Interviewer: The target is a bacterial ArsR family transcriptional regulator.

Target sequence: MDAAASALRALADPSRRRILTVVRDRPVAVGDIAEQVGMSQQAVSHHLRVLRDSGLVTEQRDRTRHLYVVRTDGLSAVREYLDDFWPAHLRALKSAAEASRG

Starting minibinder: NKKRRLSLLSFLKFLILYLNIIDNNIEKLEKVKKIKSKKKRKKKKKEVYSNFLKELDEWEEEVDEVEKEENQ

Designer: All structures and binding outcomes here are computed predictions, not laboratory measurements.

Interviewer: The first step is F11->Y in the binder. What happens?

Designer: It is predicted to bind far better, and we keep it. The starting design has no reliable placement on the target, whereas now Y11, in the binder's first helix, rests against target R79. Tyrosine adds a hydroxyl to the ring, which may suit that polar neighbor.

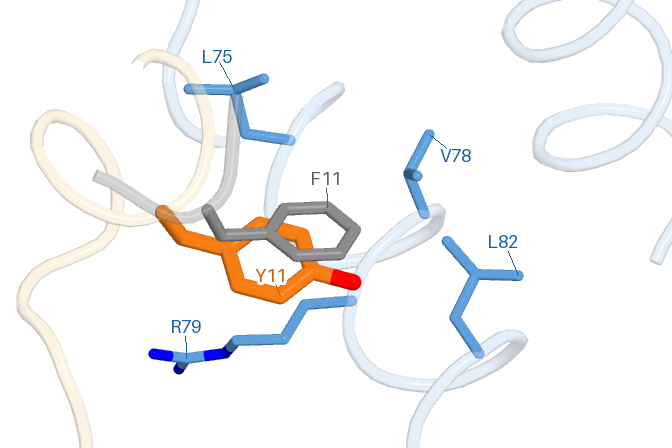
F11->Y near target L75, V78, R79 and L82, with the old side chain gray, the new one orange and target residues blue. Each close-up shows one of several predicted models, with close polar atoms joined by dashes; the description keeps to bonds found in a majority of the models.

Interviewer: With Y11 in place, what about R5->A + L8->Y?

Designer: The pair comes out behind in the prediction and is dropped. Binder R5, in the opening loop, forms salt bridges with target E80 and D83, though it also sits near the like-charged R79. Alanine gives up those bridges. In the first helix, L8 touches target T72, L75, S76 and R79, while tyrosine keeps only R79. Either swap could be responsible.

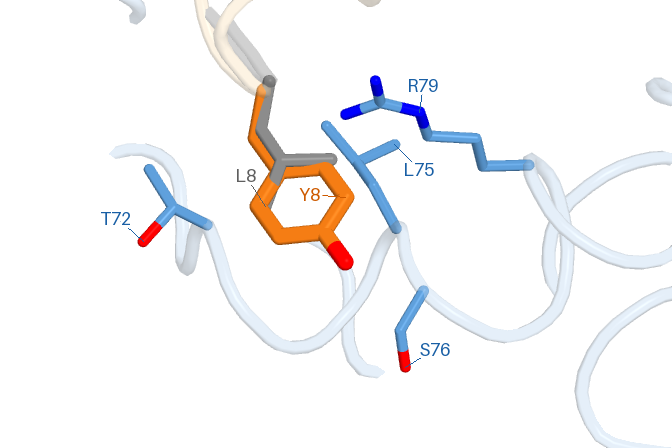
L8->Y with target T72, L75, S76 and R79.

Interviewer: And L19->Q, further along that helix?

Designer: Predicted binding is sharply reduced, and the binder no longer has a convincing position. Its L19 lies against target R17. An arginine's carbon stem can make a nonpolar contact, which polar glutamine probably serves less well.

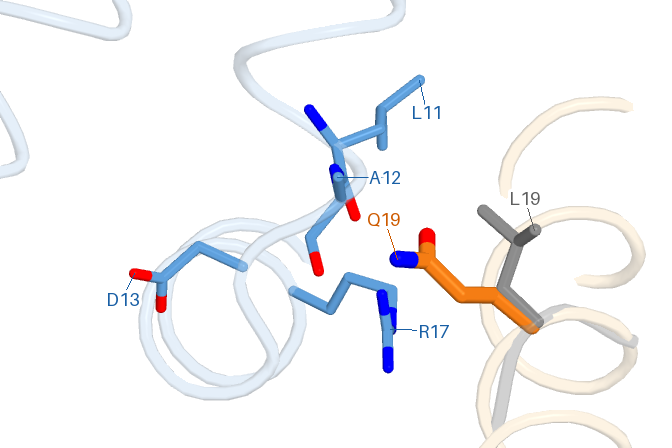
L19->Q overlaid on the earlier pose, with target L11, A12, D13 and R17.

Interviewer: How does Y18->W fare?

Designer: It underperforms in silico. In the first helix, Y18 leans on target W86 and hydrogen-bonds to H89. Tryptophan meets target L90 and L93 instead, and binder E60 loses touch with L90. The bigger ring may disturb the fit here, so tyrosine stays.

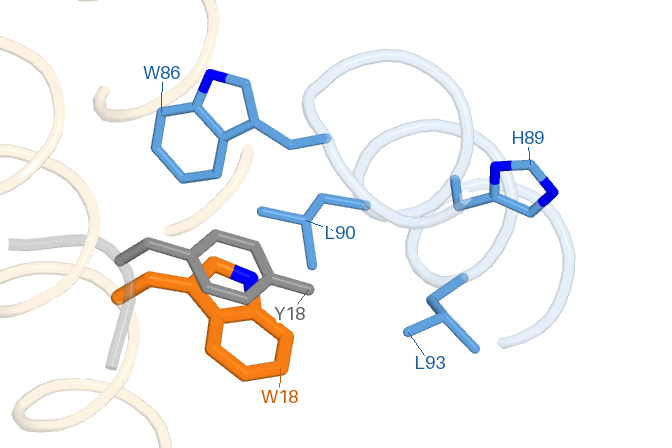
Y18->W among target W86, H89, L90 and L93.

Interviewer: What does L6->W do in the opening loop?

Designer: It is predicted to destabilize the complex. Either residue hydrogen-bonds to target R79 through the backbone, so the large ring adds no contact of its own. Binder F52 gains target L93 and binder L8 loses target S76, but these shifts don't clearly explain the result.

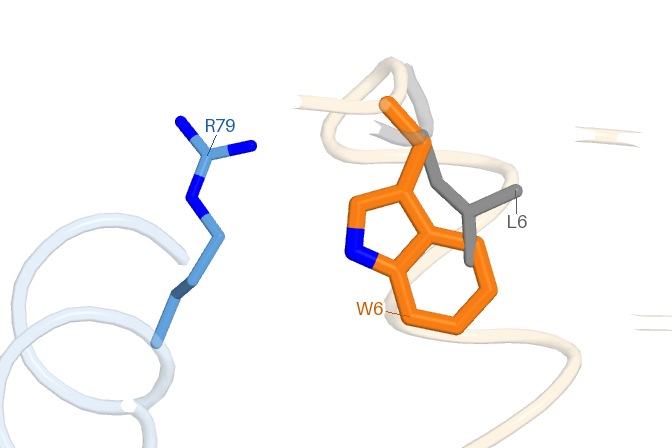
L6->W beside target R79.

Interviewer: What about L19->Y?

Designer: That is predicted to bind much worse, with no dependable placement. Both glutamine and tyrosine unsettle the complex, which suggests that the spot beside target R17 favors leucine's compact, nonpolar shape.

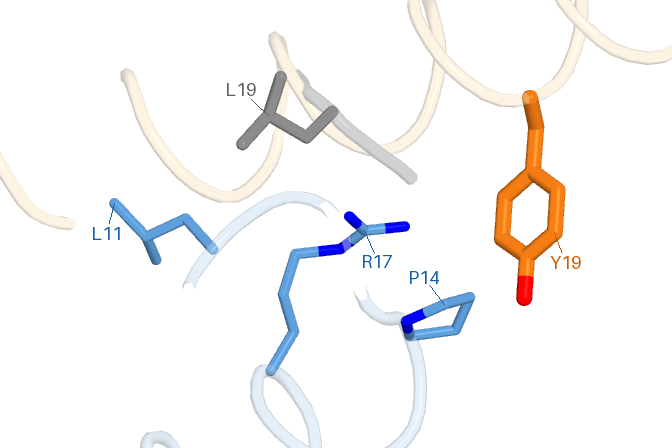
L19->Y overlaid on the earlier pose, with target L11, P14 and R17.

Interviewer: Next is S10->N, in the first helix.

Designer: It falls far behind in the prediction. Both residues only graze target R24, yet the binder shifts. Its L6 loses the backbone bond to target R79, and its L53 leaves target K94 and A97, though new contacts form elsewhere. The local contact doesn't explain the move, though asparagine is generally a poor helix former.

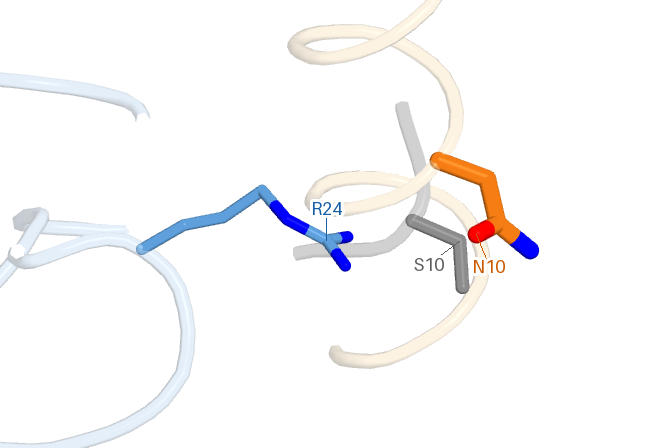
S10->N near target R24.

Interviewer: And N20->H in the same helix?

Designer: Predicted binding is reduced. Binder N20 hydrogen-bonds to target R17, while histidine finds no lasting partner. Its ring probably cannot offer the arginine an acceptor where asparagine's oxygen does.

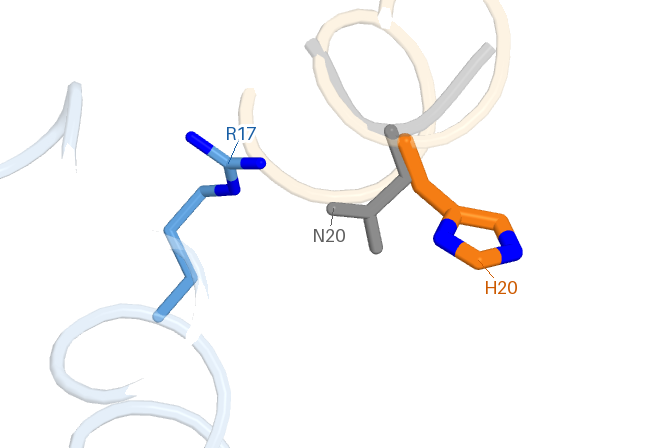
N20->H beside target R17.

Interviewer: What happens with N1->L, at the very start of the chain?

Designer: It outperforms the best design so far in silico and is carried forward. Neither residue holds a stable contact with the target, so the effect looks indirect. Binder Y11 gains a hydrogen bond to target W86, and F52 and L56, in the binder's second helix, settle against target L93. Why this swap brings that about is unclear.

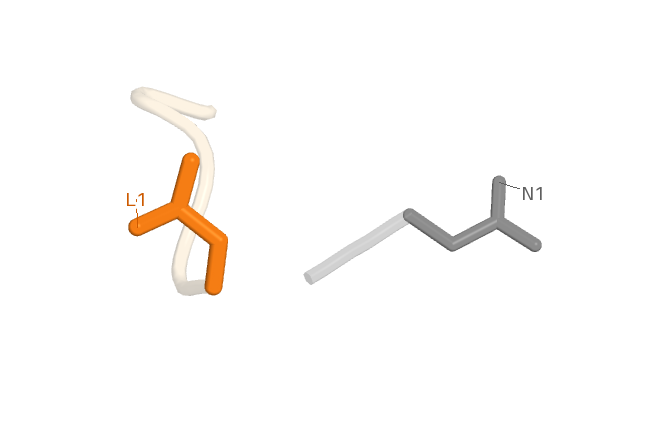
N1->L with the old binder overlaid on the new pose and no target residue near enough to draw.

Interviewer: Building on that, how does L8->P do?

Designer: Predicted binding is essentially unchanged, so leucine stays. Proline keeps target T72 but gives up L75, S76 and R79, so those contacts appear dispensable. Position 8 is near the start of the helix, where proline is often tolerated.

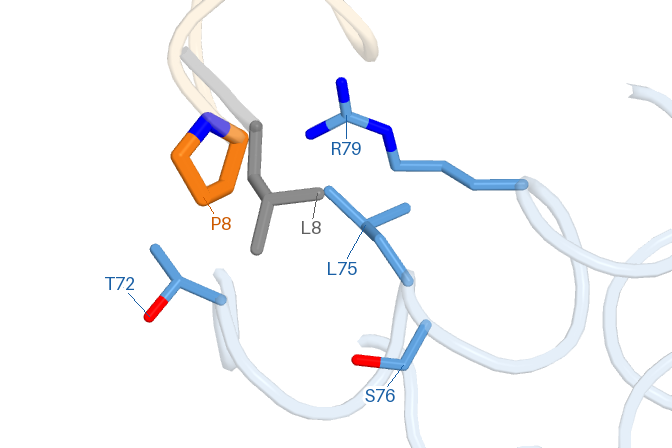
L8->P with target T72, L75, S76 and R79.

Interviewer: What about K13->Q in the first helix?

Designer: It is predicted to bind far worse. Binder K13 lies along target R24, and glutamine hydrogen-bonds to it instead. That sounds attractive, but binder L12 loses R24, and the second helix's Y49 and L56 lose target R101 and L93. Lysine's long stem may support the overall arrangement better than the new bond does.

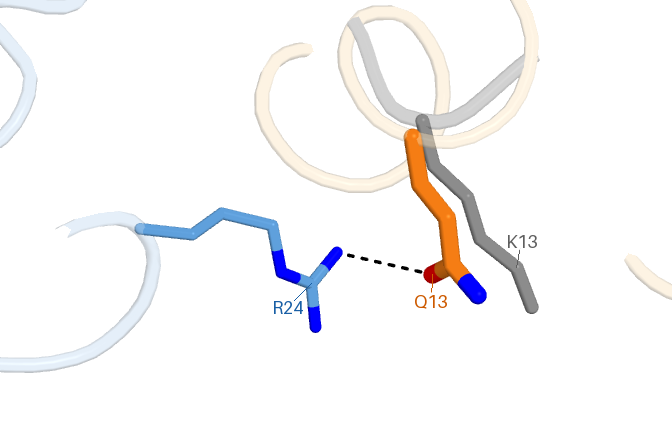
K13->Q beside target R24.

Interviewer: And L9->A?

Designer: It underperforms badly in silico. In the first helix, L9 nestles against target V70 and T72 and makes a backbone hydrogen bond to R24. Alanine merely brushes target R24 and D25. It is probably too short to cover the nonpolar patch at V70.

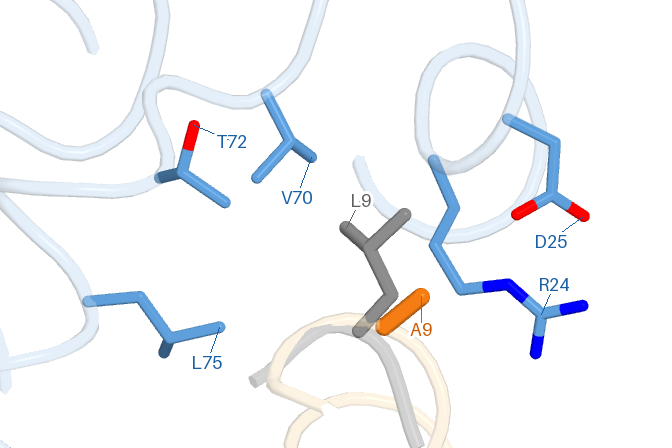
L9->A with target R24, D25, V70, T72 and L75.

Interviewer: The next step is K3->M + N20->D. What is the result?

Designer: Predicted binding is improved, and both swaps are kept. In the opening loop, K3 has no regular partner, whereas methionine reaches target W86. Binder D20 turns the hydrogen bond with target R17 into a salt bridge. Binder L1 also gains target L90, while L9 loses its backbone bond to target R24. Both new side chains suit their partners, but neither can be credited alone.

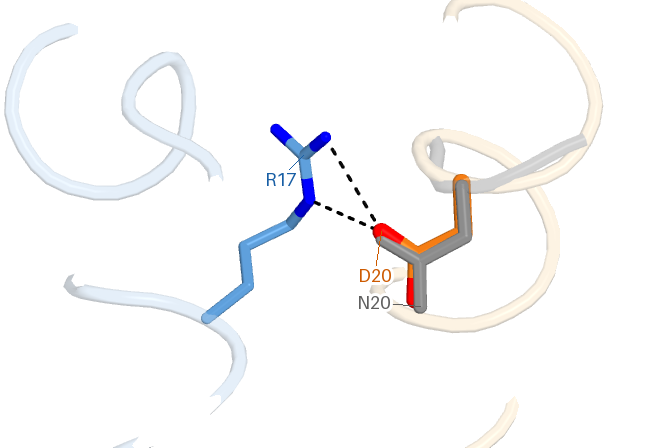
N20->D beside target R17.

Interviewer: From there, what about L8->P + Y18->F?

Designer: The pair comes out about level in the prediction and isn't adopted. Proline again keeps only target T72. Phenylalanine cannot hydrogen-bond to target H89, but it retains W86 and L93 and adds F85 and L90. That wider nonpolar contact may offset what is lost.

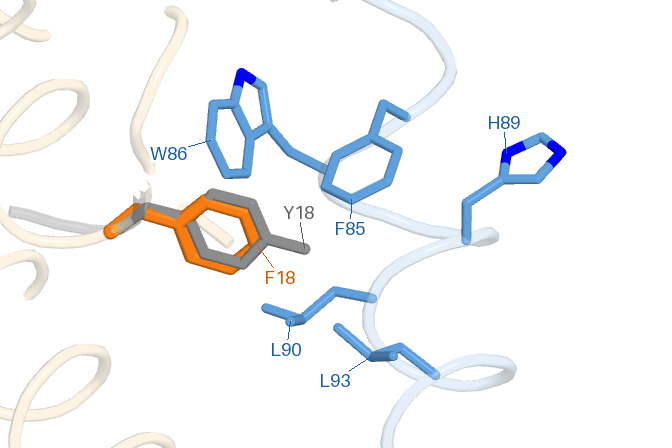
Y18->F among target F85, W86, H89, L90 and L93.

Interviewer: And L8->F + K45->R?

Designer: Together they are predicted to bind worse. Binder F8 trades target S76 for D73, while its neighbor L9 loses target V70. In the second helix, K45 only skims target S100, and arginine hydrogen-bonds to that residue's backbone, but binder L53 loses target R101. Both pairs with an aromatic at position 8 fall behind, hinting that bulk fits poorly there, though neither isolates it.

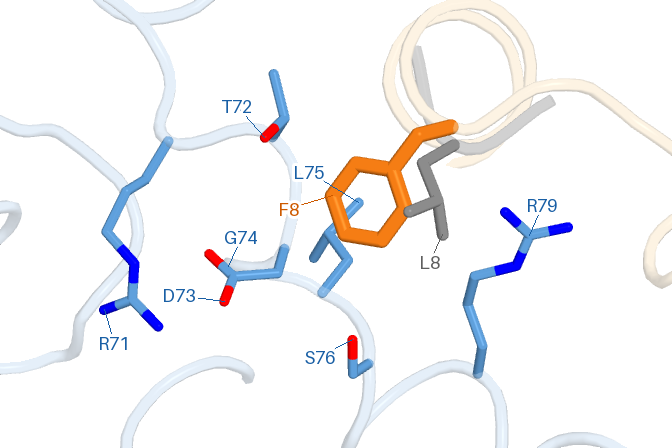
L8->F with target R71, T72, D73, G74, L75, S76 and R79.

Interviewer: What does L15->E do, midway along the first helix?

Designer: It is predicted to destabilize the complex severely, leaving no trustworthy pose. Binder L15 presses against target W86, with target L11, V78 and L82 nearby. Burying a negative charge in such oily surroundings is probably costly.

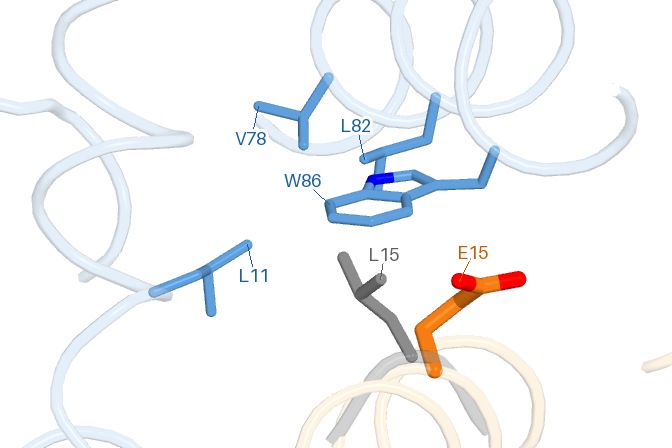
L15->E with target L11, V78, L82 and W86.

Interviewer: How about Y18->F on its own?

Designer: Predicted binding stays about the same, so tyrosine remains. The ring again gains target F85 and L90 and gives up the bond to H89. That bond therefore seems optional, and tryptophan's earlier setback more likely reflects size or shape.

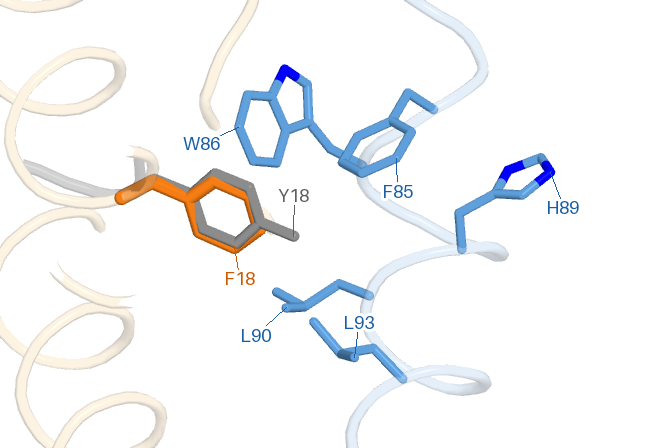
Y18->F alone, with target F85, W86, H89, L90 and L93.

Interviewer: And S50->P, in the second helix?

Designer: It is predicted to bind much worse, and the binder's position becomes uncertain. Its S50 makes only glancing contact with target R101, so the cause is probably structural. Proline in mid-helix breaks backbone hydrogen bonding and could displace the neighbors that face the target.

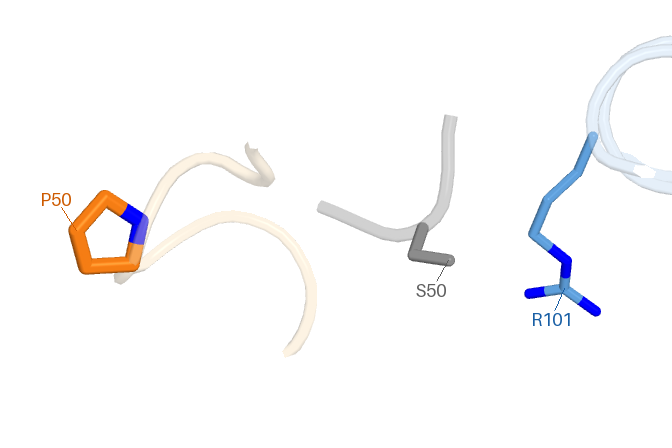
S50->P overlaid on the earlier pose, with target R101.

Interviewer: Which design is best overall?

Designer: The one carrying F11->Y + N1->L + K3->M + N20->D. It is predicted to bind far better than the start, with a confidently modelled interface.

Final sequence: LKMRRLSLLSYLKFLILYLDIIDNNIEKLEKVKKIKSKKKRKKKKKEVYSNFLKELDEWEEEVDEVEKEENQ

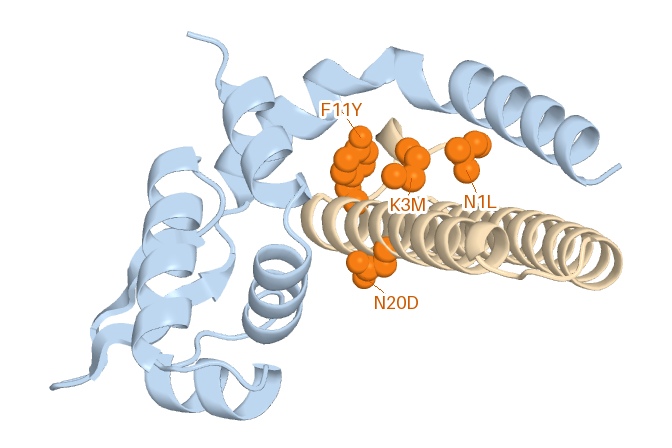
The final complex, with the target pale blue, the binder pale orange and side chains that differ from the start as orange spheres.

Interviewer: So what does this target want from a binder?

Designer: The predictions favor a mostly nonpolar face on the first helix: leucine at 9 against target V70 and T72, at 15 against W86, and at 19 against R17. They favor tyrosine at binder position 11, meeting target R79 and W86, and either tyrosine or phenylalanine at 18, beside W86 and L93. Lysine at 13 is preferred to glutamine beside target R24.

In the final model, binder D20 and D23 form salt bridges with target R17, and binder L1 and M3 help cover W86. The second helix lays Y49, F52, L53, L56 and W59 along the target from W86 to R101, with binder D57 and E60 pairing with target K94, although no step tests those second-helix residues directly.

The predictions argue against shrinking binder L9, charging L15, putting glutamine or tyrosine at 19, and introducing tryptophan at 6 or 18 or histidine at 20. Even positions with little contact need care: asparagine at 10 and proline at 50 both carry a large predicted cost.